The target is subunit IIA of a PTS lactose/cellobiose transporter from Lactobacillales: MMKSNTQSNENLDAAMNLIVNGGNARSSAMAAIKAARMGDFETAAAKLAEADTYIKEAHTKETALLTAEASGEPVNITLLMIHGQDHLMNAITIRDLADEFITLYQRQAKQ

The starting binder is an antibody Fv: VH: EVQLVESGGGLVQPGRSLRLSCAASGFIFRIAIMHWVRQAPGKGLEWVSGILQVSNKIDYADSVKGRFTISRDNAKNSLYLQMNSLRAEDTALYYCAKQGLFLLDDTFGMEYWGQGTLVTVSS VL: DIQMTQSPSSLSASVGDRVTITCRASQSIGSYLNWFQHKPGKAPKLLIYGASNLLSGVPSRFSGSGSGTDFTLTISSLQPEDFATYYCQQQLYATTSTFGQGTKLEIK

The two are predicted to dock like this:
């Protein structure tokens, strides 16, 4: 049965979605921290919201795969997909820390 | 080297539709953020629409929202602009432009542009 | 909706002059401000990204400064090839953008 080409394209699309959106989310979250450090809380909020948009977009294909696996369909995992998932998890962590850093810098600016 | 070639422009009556294409080469298309920018005769540059690397995030200028649709085909290295319900004020030279983010591409901003394709909307 | 206002709308200058063009955003855009040079019959050319980062191959007489809402493009010693229309552009979000109305730089 000849499935490798279609399966490879689906895996590549899923992995690239995770890598690209995870990387963009991390970049936006770091930009939010930098803006807050400089006292620009308007830009900080904008960049944090942008990071959330990228994180949401990264979950799109992952949710479909999780739903298929929960329904009993086999899901093939590649090293590139694992790498993409690592990007997403790191981005979520950095996004959450960026929210804390923004709060910290806001408190310091009021002192 | 990066190349962007727009096509599909022409003369069209108001209310009609036109589809623009942008053929890309010389870079990894699927990781680029792509834009359409236009310039009406005697006017400045106007951003029209932007699309994220994997088609999940799309934005439009208010002047075209609801009438224009941006899309991309990463397998064909192509960007598209479907323009419906055309008006005289849509008359312009339409450029496609490539952008990458710093994390995945060392260039920020719209560094590479095509030559443009002319759209004329006239009775 | 972030509006970009350039000043002046047009400018006459001589070769060798120092030229300053300003751009103001309707809200803070951090440093997410780009400068373009546009000559008739050619595609726009990116000069500066991130308010102050000179693109590779752009002459060092071009410089940018500013953050938040107020930005400046400076040409330290005008050359004949610098006569063009200049645009500022905000890109606070990666998939949206707004251009200023342009500044036409002409030979005096």

Numbering is sequential along each chain. H: and L: mark the binder's heavy and light chains, and unprefixed residues belong to the target. The site is mostly helical, running from Asp13 to Ala31 and from Asp40, in a loop, to Lys61. All structures and outcomes here come from computer prediction, with no assay behind them.

## Trial 1: H:52 and L:92

Tyrosine goes in place of H:Leu52, which rests against Tyr54, and arginine in place of L:Leu92, which touches Ala46 and hydrogen-bonds through its backbone to Lys47. The modelled interface deteriorates sharply. No reliable pose emerges, perhaps because the larger side chains crowd the helix, and the starting design remains the running best.

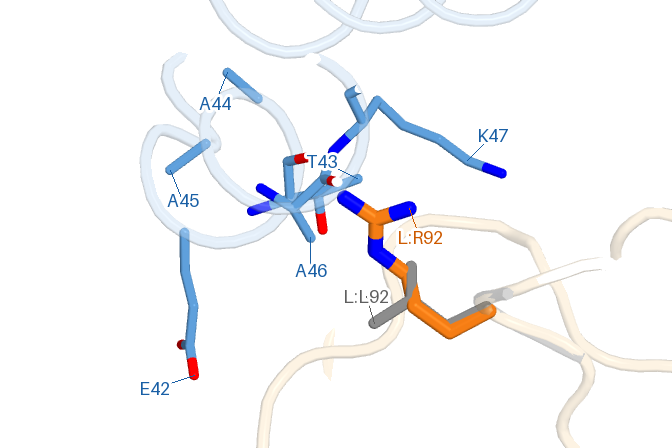
L:Leu92 to arginine, overlaid on the earlier pose near Ala46 and Lys47, with the old side chain gray, the new orange and target residues blue. In every panel, a dashed line is a polar contact in that particular model; some don't hold up in repeat predictions, and the text doesn't count them.

## Trial 2: H:103 and L:32

This trial puts lysine in place of H:Leu103, which lies on Gly23, and glutamine in place of L:Tyr32, which leans on Lys47. The modelled interaction gets much weaker. The binder's placement becomes uncertain; both changes give up nonpolar surface that may have supported it.

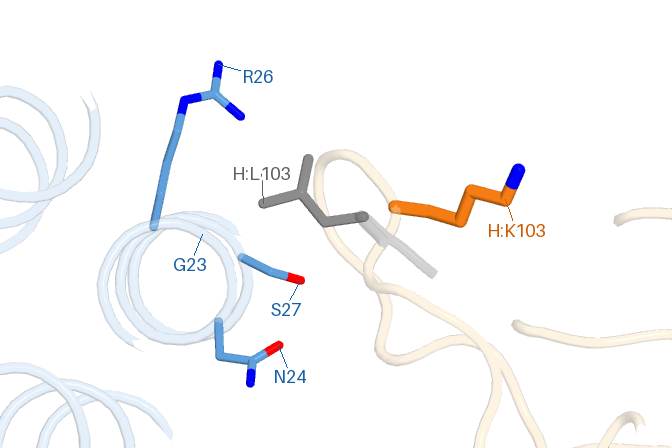
H:Leu103 to lysine, with Gly23, Asn24, Arg26 and Ser27.

## Trial 3: H:56 and L:92

Arginine replaces H:Asn56, which contacts Glu57, and glutamine replaces L:Leu92 beside Ala46. The pair is predicted to diminish binding greatly. Without a dependable pose, there is no evidence of the salt bridge arginine might have offered Glu57.

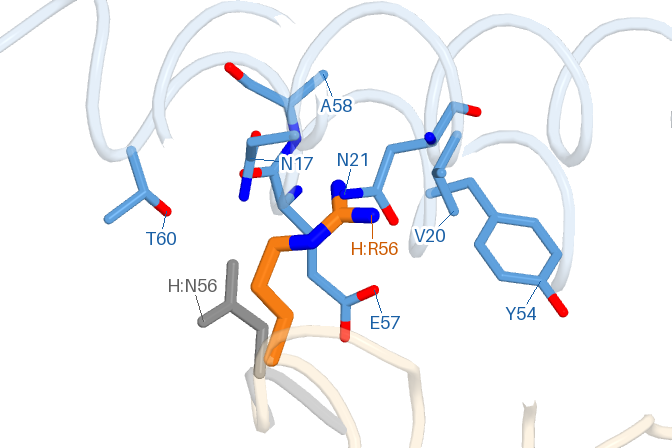
H:Asn56 to arginine, overlaid on the earlier pose near Glu57 and Thr60.

## Trial 4: H:52 and H:103

Serine stands in place of H:Leu52, and methionine in place of H:Leu103, at the contacts with Tyr54 and Gly23 respectively. The modelled interface deteriorates. The pose is unresolved, though serine may be too small to supply leucine's packing.

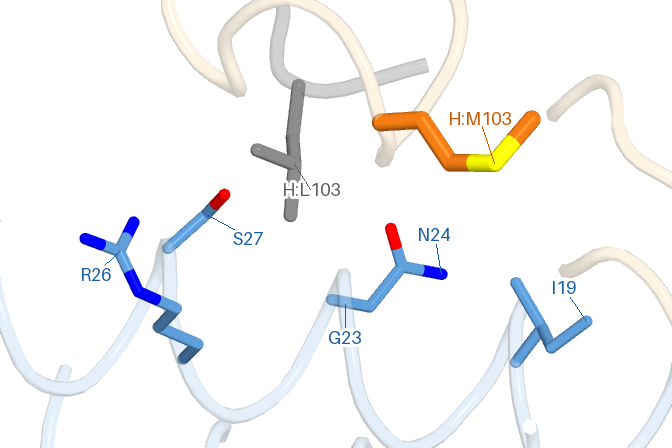
H:Leu103 to methionine, with Ile19, Gly23 and Ser27.

## Trial 5: H:31 and H:56

The changes are tryptophan in place of H:Ile31, which grazes Met16, and leucine in place of H:Asn56, next to Glu57. The modelled interaction gets weaker. No trustworthy structure shows why, but leucine cannot hydrogen-bond to a carboxylate through its side chain, and tryptophan needs considerable room.

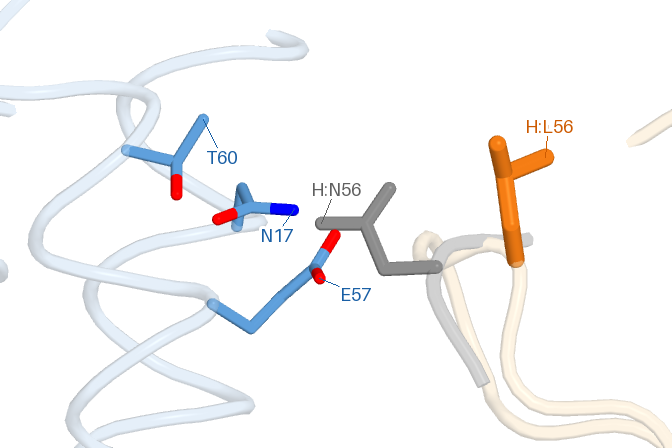
H:Asn56 to leucine, with Asn17, Glu57 and Thr60.

## Trial 6: L:30 and L:93

Arginine replaces both L:Gly30, whose backbone bonds to Thr43, and L:Tyr93, which covers Ala46 and Glu50. Predicted binding diminishes steeply. The complex has no settled arrangement, possibly because the close approach at glycine leaves little space for a long side chain.

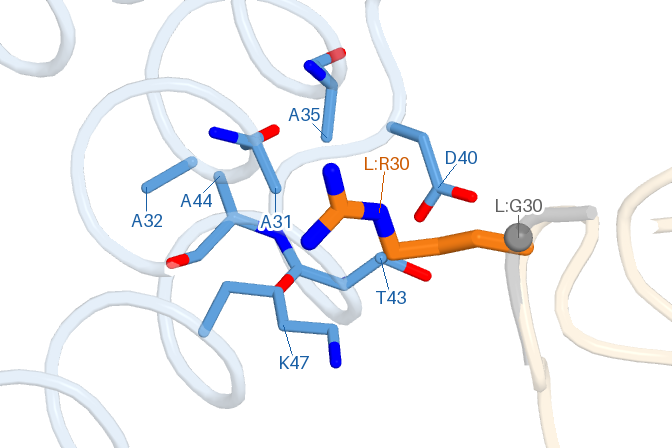
L:Gly30 to arginine, overlaid on the earlier pose near Asp40, Thr43 and Lys47.

## Trial 7: H:101 and L:92

Phenylalanine goes in place of H:Leu101, which has no consistent target contact, and tyrosine in place of L:Leu92, against Ala46. The modelled interface deteriorates severely, leaving no reliable pose. Charged, polar and aromatic replacements for L:Leu92 have all fared poorly, suggesting that leucine fits closely, although each came with another change.

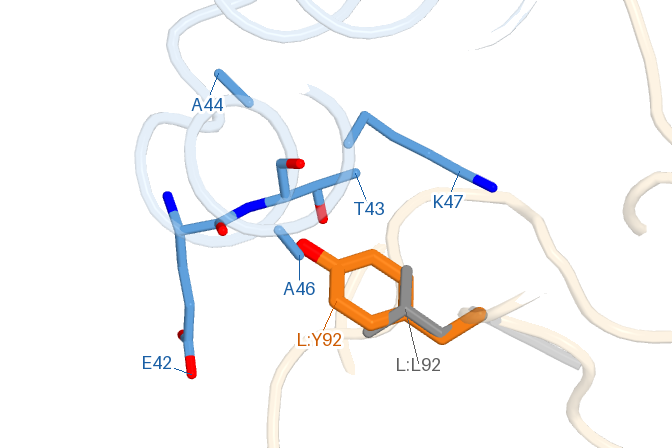
L:Leu92 to tyrosine, overlaid on the earlier pose near Thr43, Ala46 and Lys47.

## Trial 8: L:28 and L:93

Lysine replaces L:Ser28, which hydrogen-bonds to Asp40 and Thr43 and touches Glu42, while tryptophan replaces L:Tyr93 over Ala46 and Glu50. These changes are predicted to diminish binding. The pose is again doubtful; despite the nearby acids, lysine may be too long to reproduce serine's bonds.

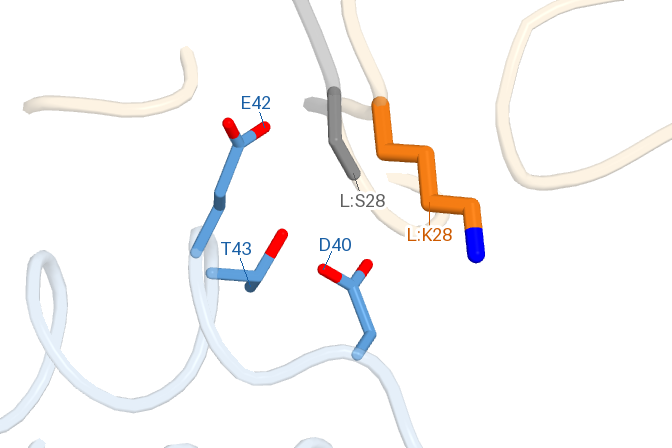
L:Ser28 to lysine, with Asp40, Glu42 and Thr43.

## Trial 9: H:108 and L:93

This trial puts tyrosine in place of H:Phe108, which lacks a regular target contact, and glutamine in place of L:Tyr93, at Ala46 and Glu50. The modelled interface improves greatly, making this the running best.

L:Gln93 hydrogen-bonds to the backbone of Ala46 and still touches Glu50, so a slim amide may suit this spot better than a ring. H:Tyr108 shows no lasting contact in this model. Elsewhere, H:Ile31 settles onto Met16 and Val20, and H:Leu52 moves from Tyr54 to Glu57. Neither change can be credited alone.

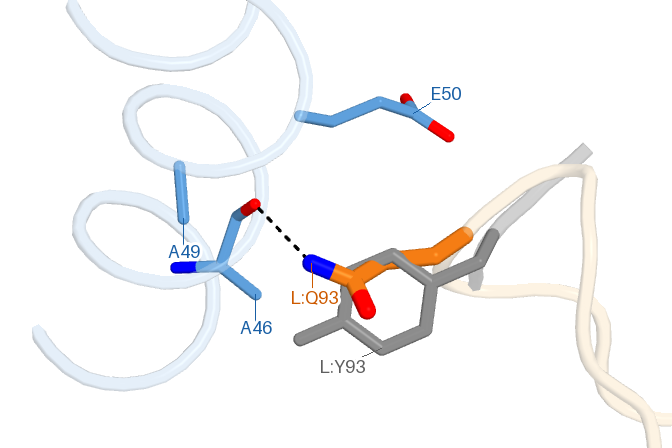
L:Tyr93 to glutamine, with Ala46, Ala49 and Glu50.

## Trial 10: H:30 and L:32

Leucine stands in place of H:Arg30, the salt-bridge partner of Asp13, and phenylalanine in place of L:Tyr32, which now lies against Thr43 and Lys47. The modelled interaction gets far weaker, and the running best stands.

H:Leu30 touches Met16, while L:Phe32 keeps the tyrosine's contacts and adds Ala31. The binder shifts, pulling H:Ile31 off Val20 and H:Leu52 off Glu57. The lost salt bridge is a plausible cause, though the missing hydroxyl may contribute.

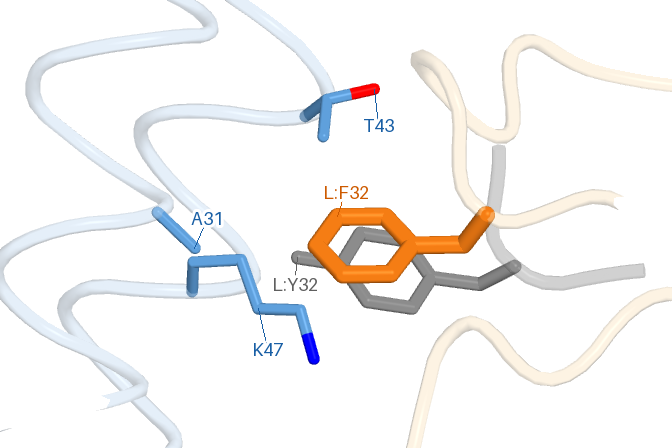
L:Tyr32 to phenylalanine, with Ala31, Thr43 and Lys47.

## Trial 11: H:106 and L:55

Asparagine replaces H:Asp106 and glutamine replaces L:Leu55; neither old residue holds a persistent target contact. The pair is predicted to boost binding, and both changes join the running best.

H:Asn106 hydrogen-bonds to Ser27, Ser28 and Lys47 and touches Ala31, whereas L:Gln55 makes no regular contact. This points toward the asparagine, whose neutral amide both donates and accepts hydrogen bonds and is easier to bury than a carboxylate.

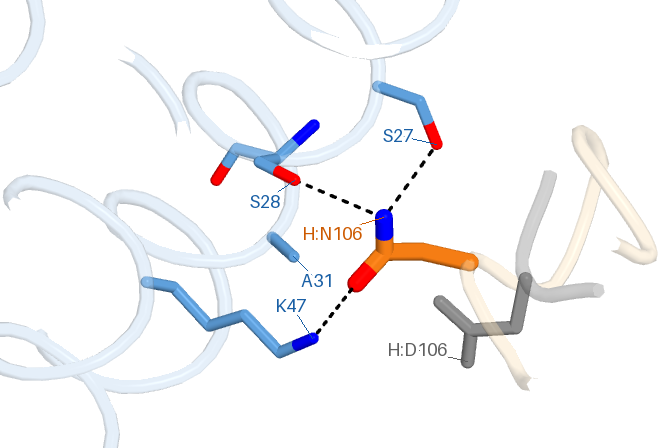
H:Asp106 to asparagine, with Ser27, Ser28, Ala31 and Lys47.

## Trial 12: H:54 and L:94

Asparagine goes in place of H:Val54, which now touches Glu57, Thr60 and Lys61 and makes a backbone bond to Glu57. Glycine goes in place of L:Ala94, whose backbone bonds to Glu50. The modelled interaction gets stronger, and both changes carry forward.

Both backbone bonds survive, and H:Asn54 adds hydrogen bonds to Asn17 and Glu57. An amide probably suits these polar neighbors better than valine, though the glycine's share is unknown.

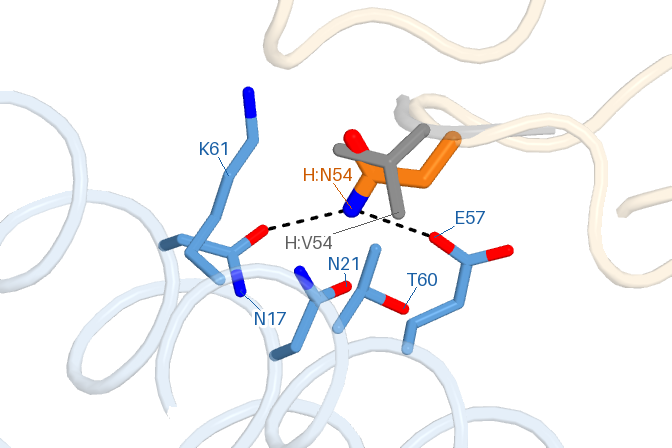
H:Val54 to asparagine, with Asn17, Glu57, Thr60 and Lys61.

## Trial 13: H:108 and L:28

Phenylalanine returns in place of H:Tyr108, which by now hydrogen-bonds to Glu50 and Tyr54. Alanine replaces L:Ser28, which bonds to Asp40 and, through its backbone, Glu42. The modelled interface deteriorates markedly, so the running best is kept.

H:Phe108 has no stable contact, L:Ala28 only brushes the target, and H:Asn106 loses its bonds to Asn24 and Lys47. Each change removes a hydroxyl, suggesting that at least one of these groups anchors the binder.

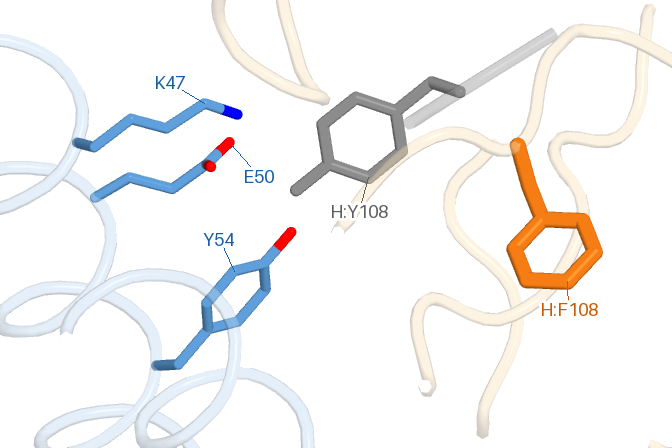
H:Tyr108 to phenylalanine, with Lys47, Glu50 and Tyr54.

## Trial 14: H:55 and L:94

The changes are proline in place of H:Ser55, which skims Glu57, and serine in place of L:Gly94, backbone-bonded to Glu50. Predicted binding diminishes greatly. With no credible pose the cause is unclear, but proline could distort the loop carrying H:Asn54 and H:Asn56.

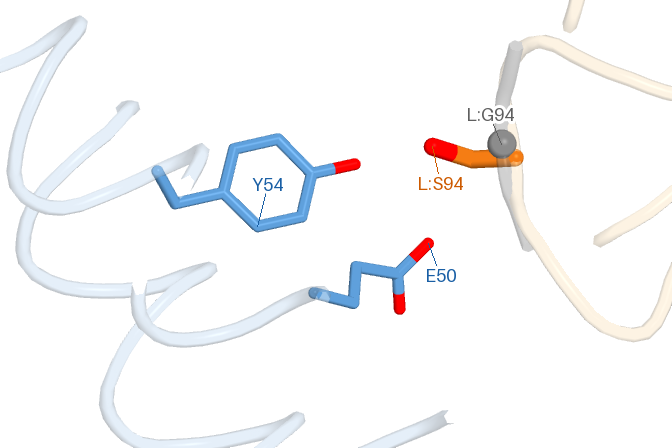
L:Gly94 to serine, overlaid on the earlier pose near Glu50 and Tyr54.

## Trial 15: H:106 and H:108

Leucine replaces H:Asn106, which bonds to Asn24, Ser28 and Lys47, and asparagine replaces H:Tyr108, which bonds to Glu50 and Tyr54. The modelled interaction gets much weaker. Neither newcomer keeps a steady contact, and H:Leu104 loses its backbone bond to Ser27. Leucine lacks the amide, and asparagine probably lacks tyrosine's reach.

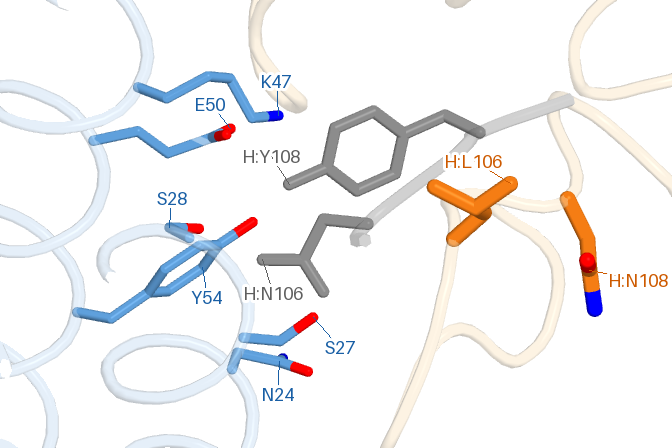
H:Asn106 to leucine and H:Tyr108 to asparagine, with Asn24, Ser28, Glu50 and Tyr54.

## The resulting design

The overall best comes from trial 12 and combines the changes of trials 9, 11 and 12. Its modelled interface is confidently predicted and far better than the starting one.

Its sequence is: VH: EVQLVESGGGLVQPGRSLRLSCAASGFIFRIAIMHWVRQAPGKGLEWVSGILQNSNKIDYADSVKGRFTISRDNAKNSLYLQMNSLRAEDTALYYCAKQGLFLLDNTYGMEYWGQGTLVTVSS VL: DIQMTQSPSSLSASVGDRVTITCRASQSIGSYLNWFQHKPGKAPKLLIYGASNLQSGVPSRFSGSGSGTDFTLTISSLQPEDFATYYCQQQLQGTTSTFGQGTKLEIK

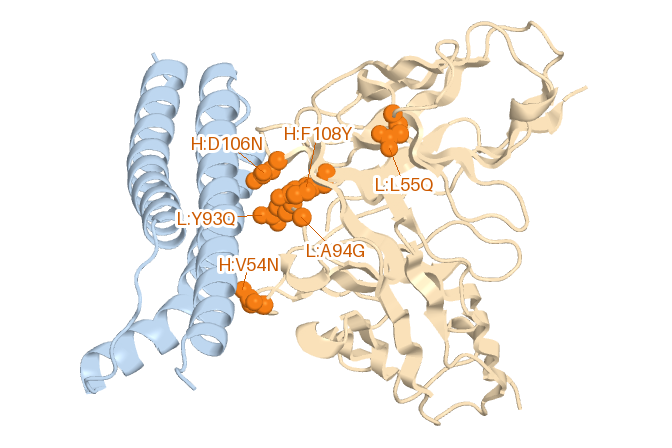
The final complex, with the target pale blue, the binder pale orange and side chains that differ from the start as orange spheres.

## What this target wants

Because changes came in pairs, individual preferences are inferences. The predictions favor neutral hydrogen-bonding side chains: asparagine at H:106 for Asn24 and Ser28, asparagines at H:54 and H:56 around Glu57, and glutamine at L:93 for the Ala46 backbone. They also favor hydroxyls, with tyrosine at H:108 reaching Glu50 and Tyr54, and serine at L:28 meeting Asp40.

Arginine at H:30 supplies the salt bridge to Asp13. Packing comes from isoleucine at H:31, leucines at H:52 and L:92, and tyrosine at L:32, while glycines at L:30 and L:94 offer backbone bonds to Thr43 and Glu50.

The predictions argue against adding arginine or lysine merely because acids are nearby, enlarging residues at close contacts, removing the bonding hydroxyls and amides, or placing proline at H:55.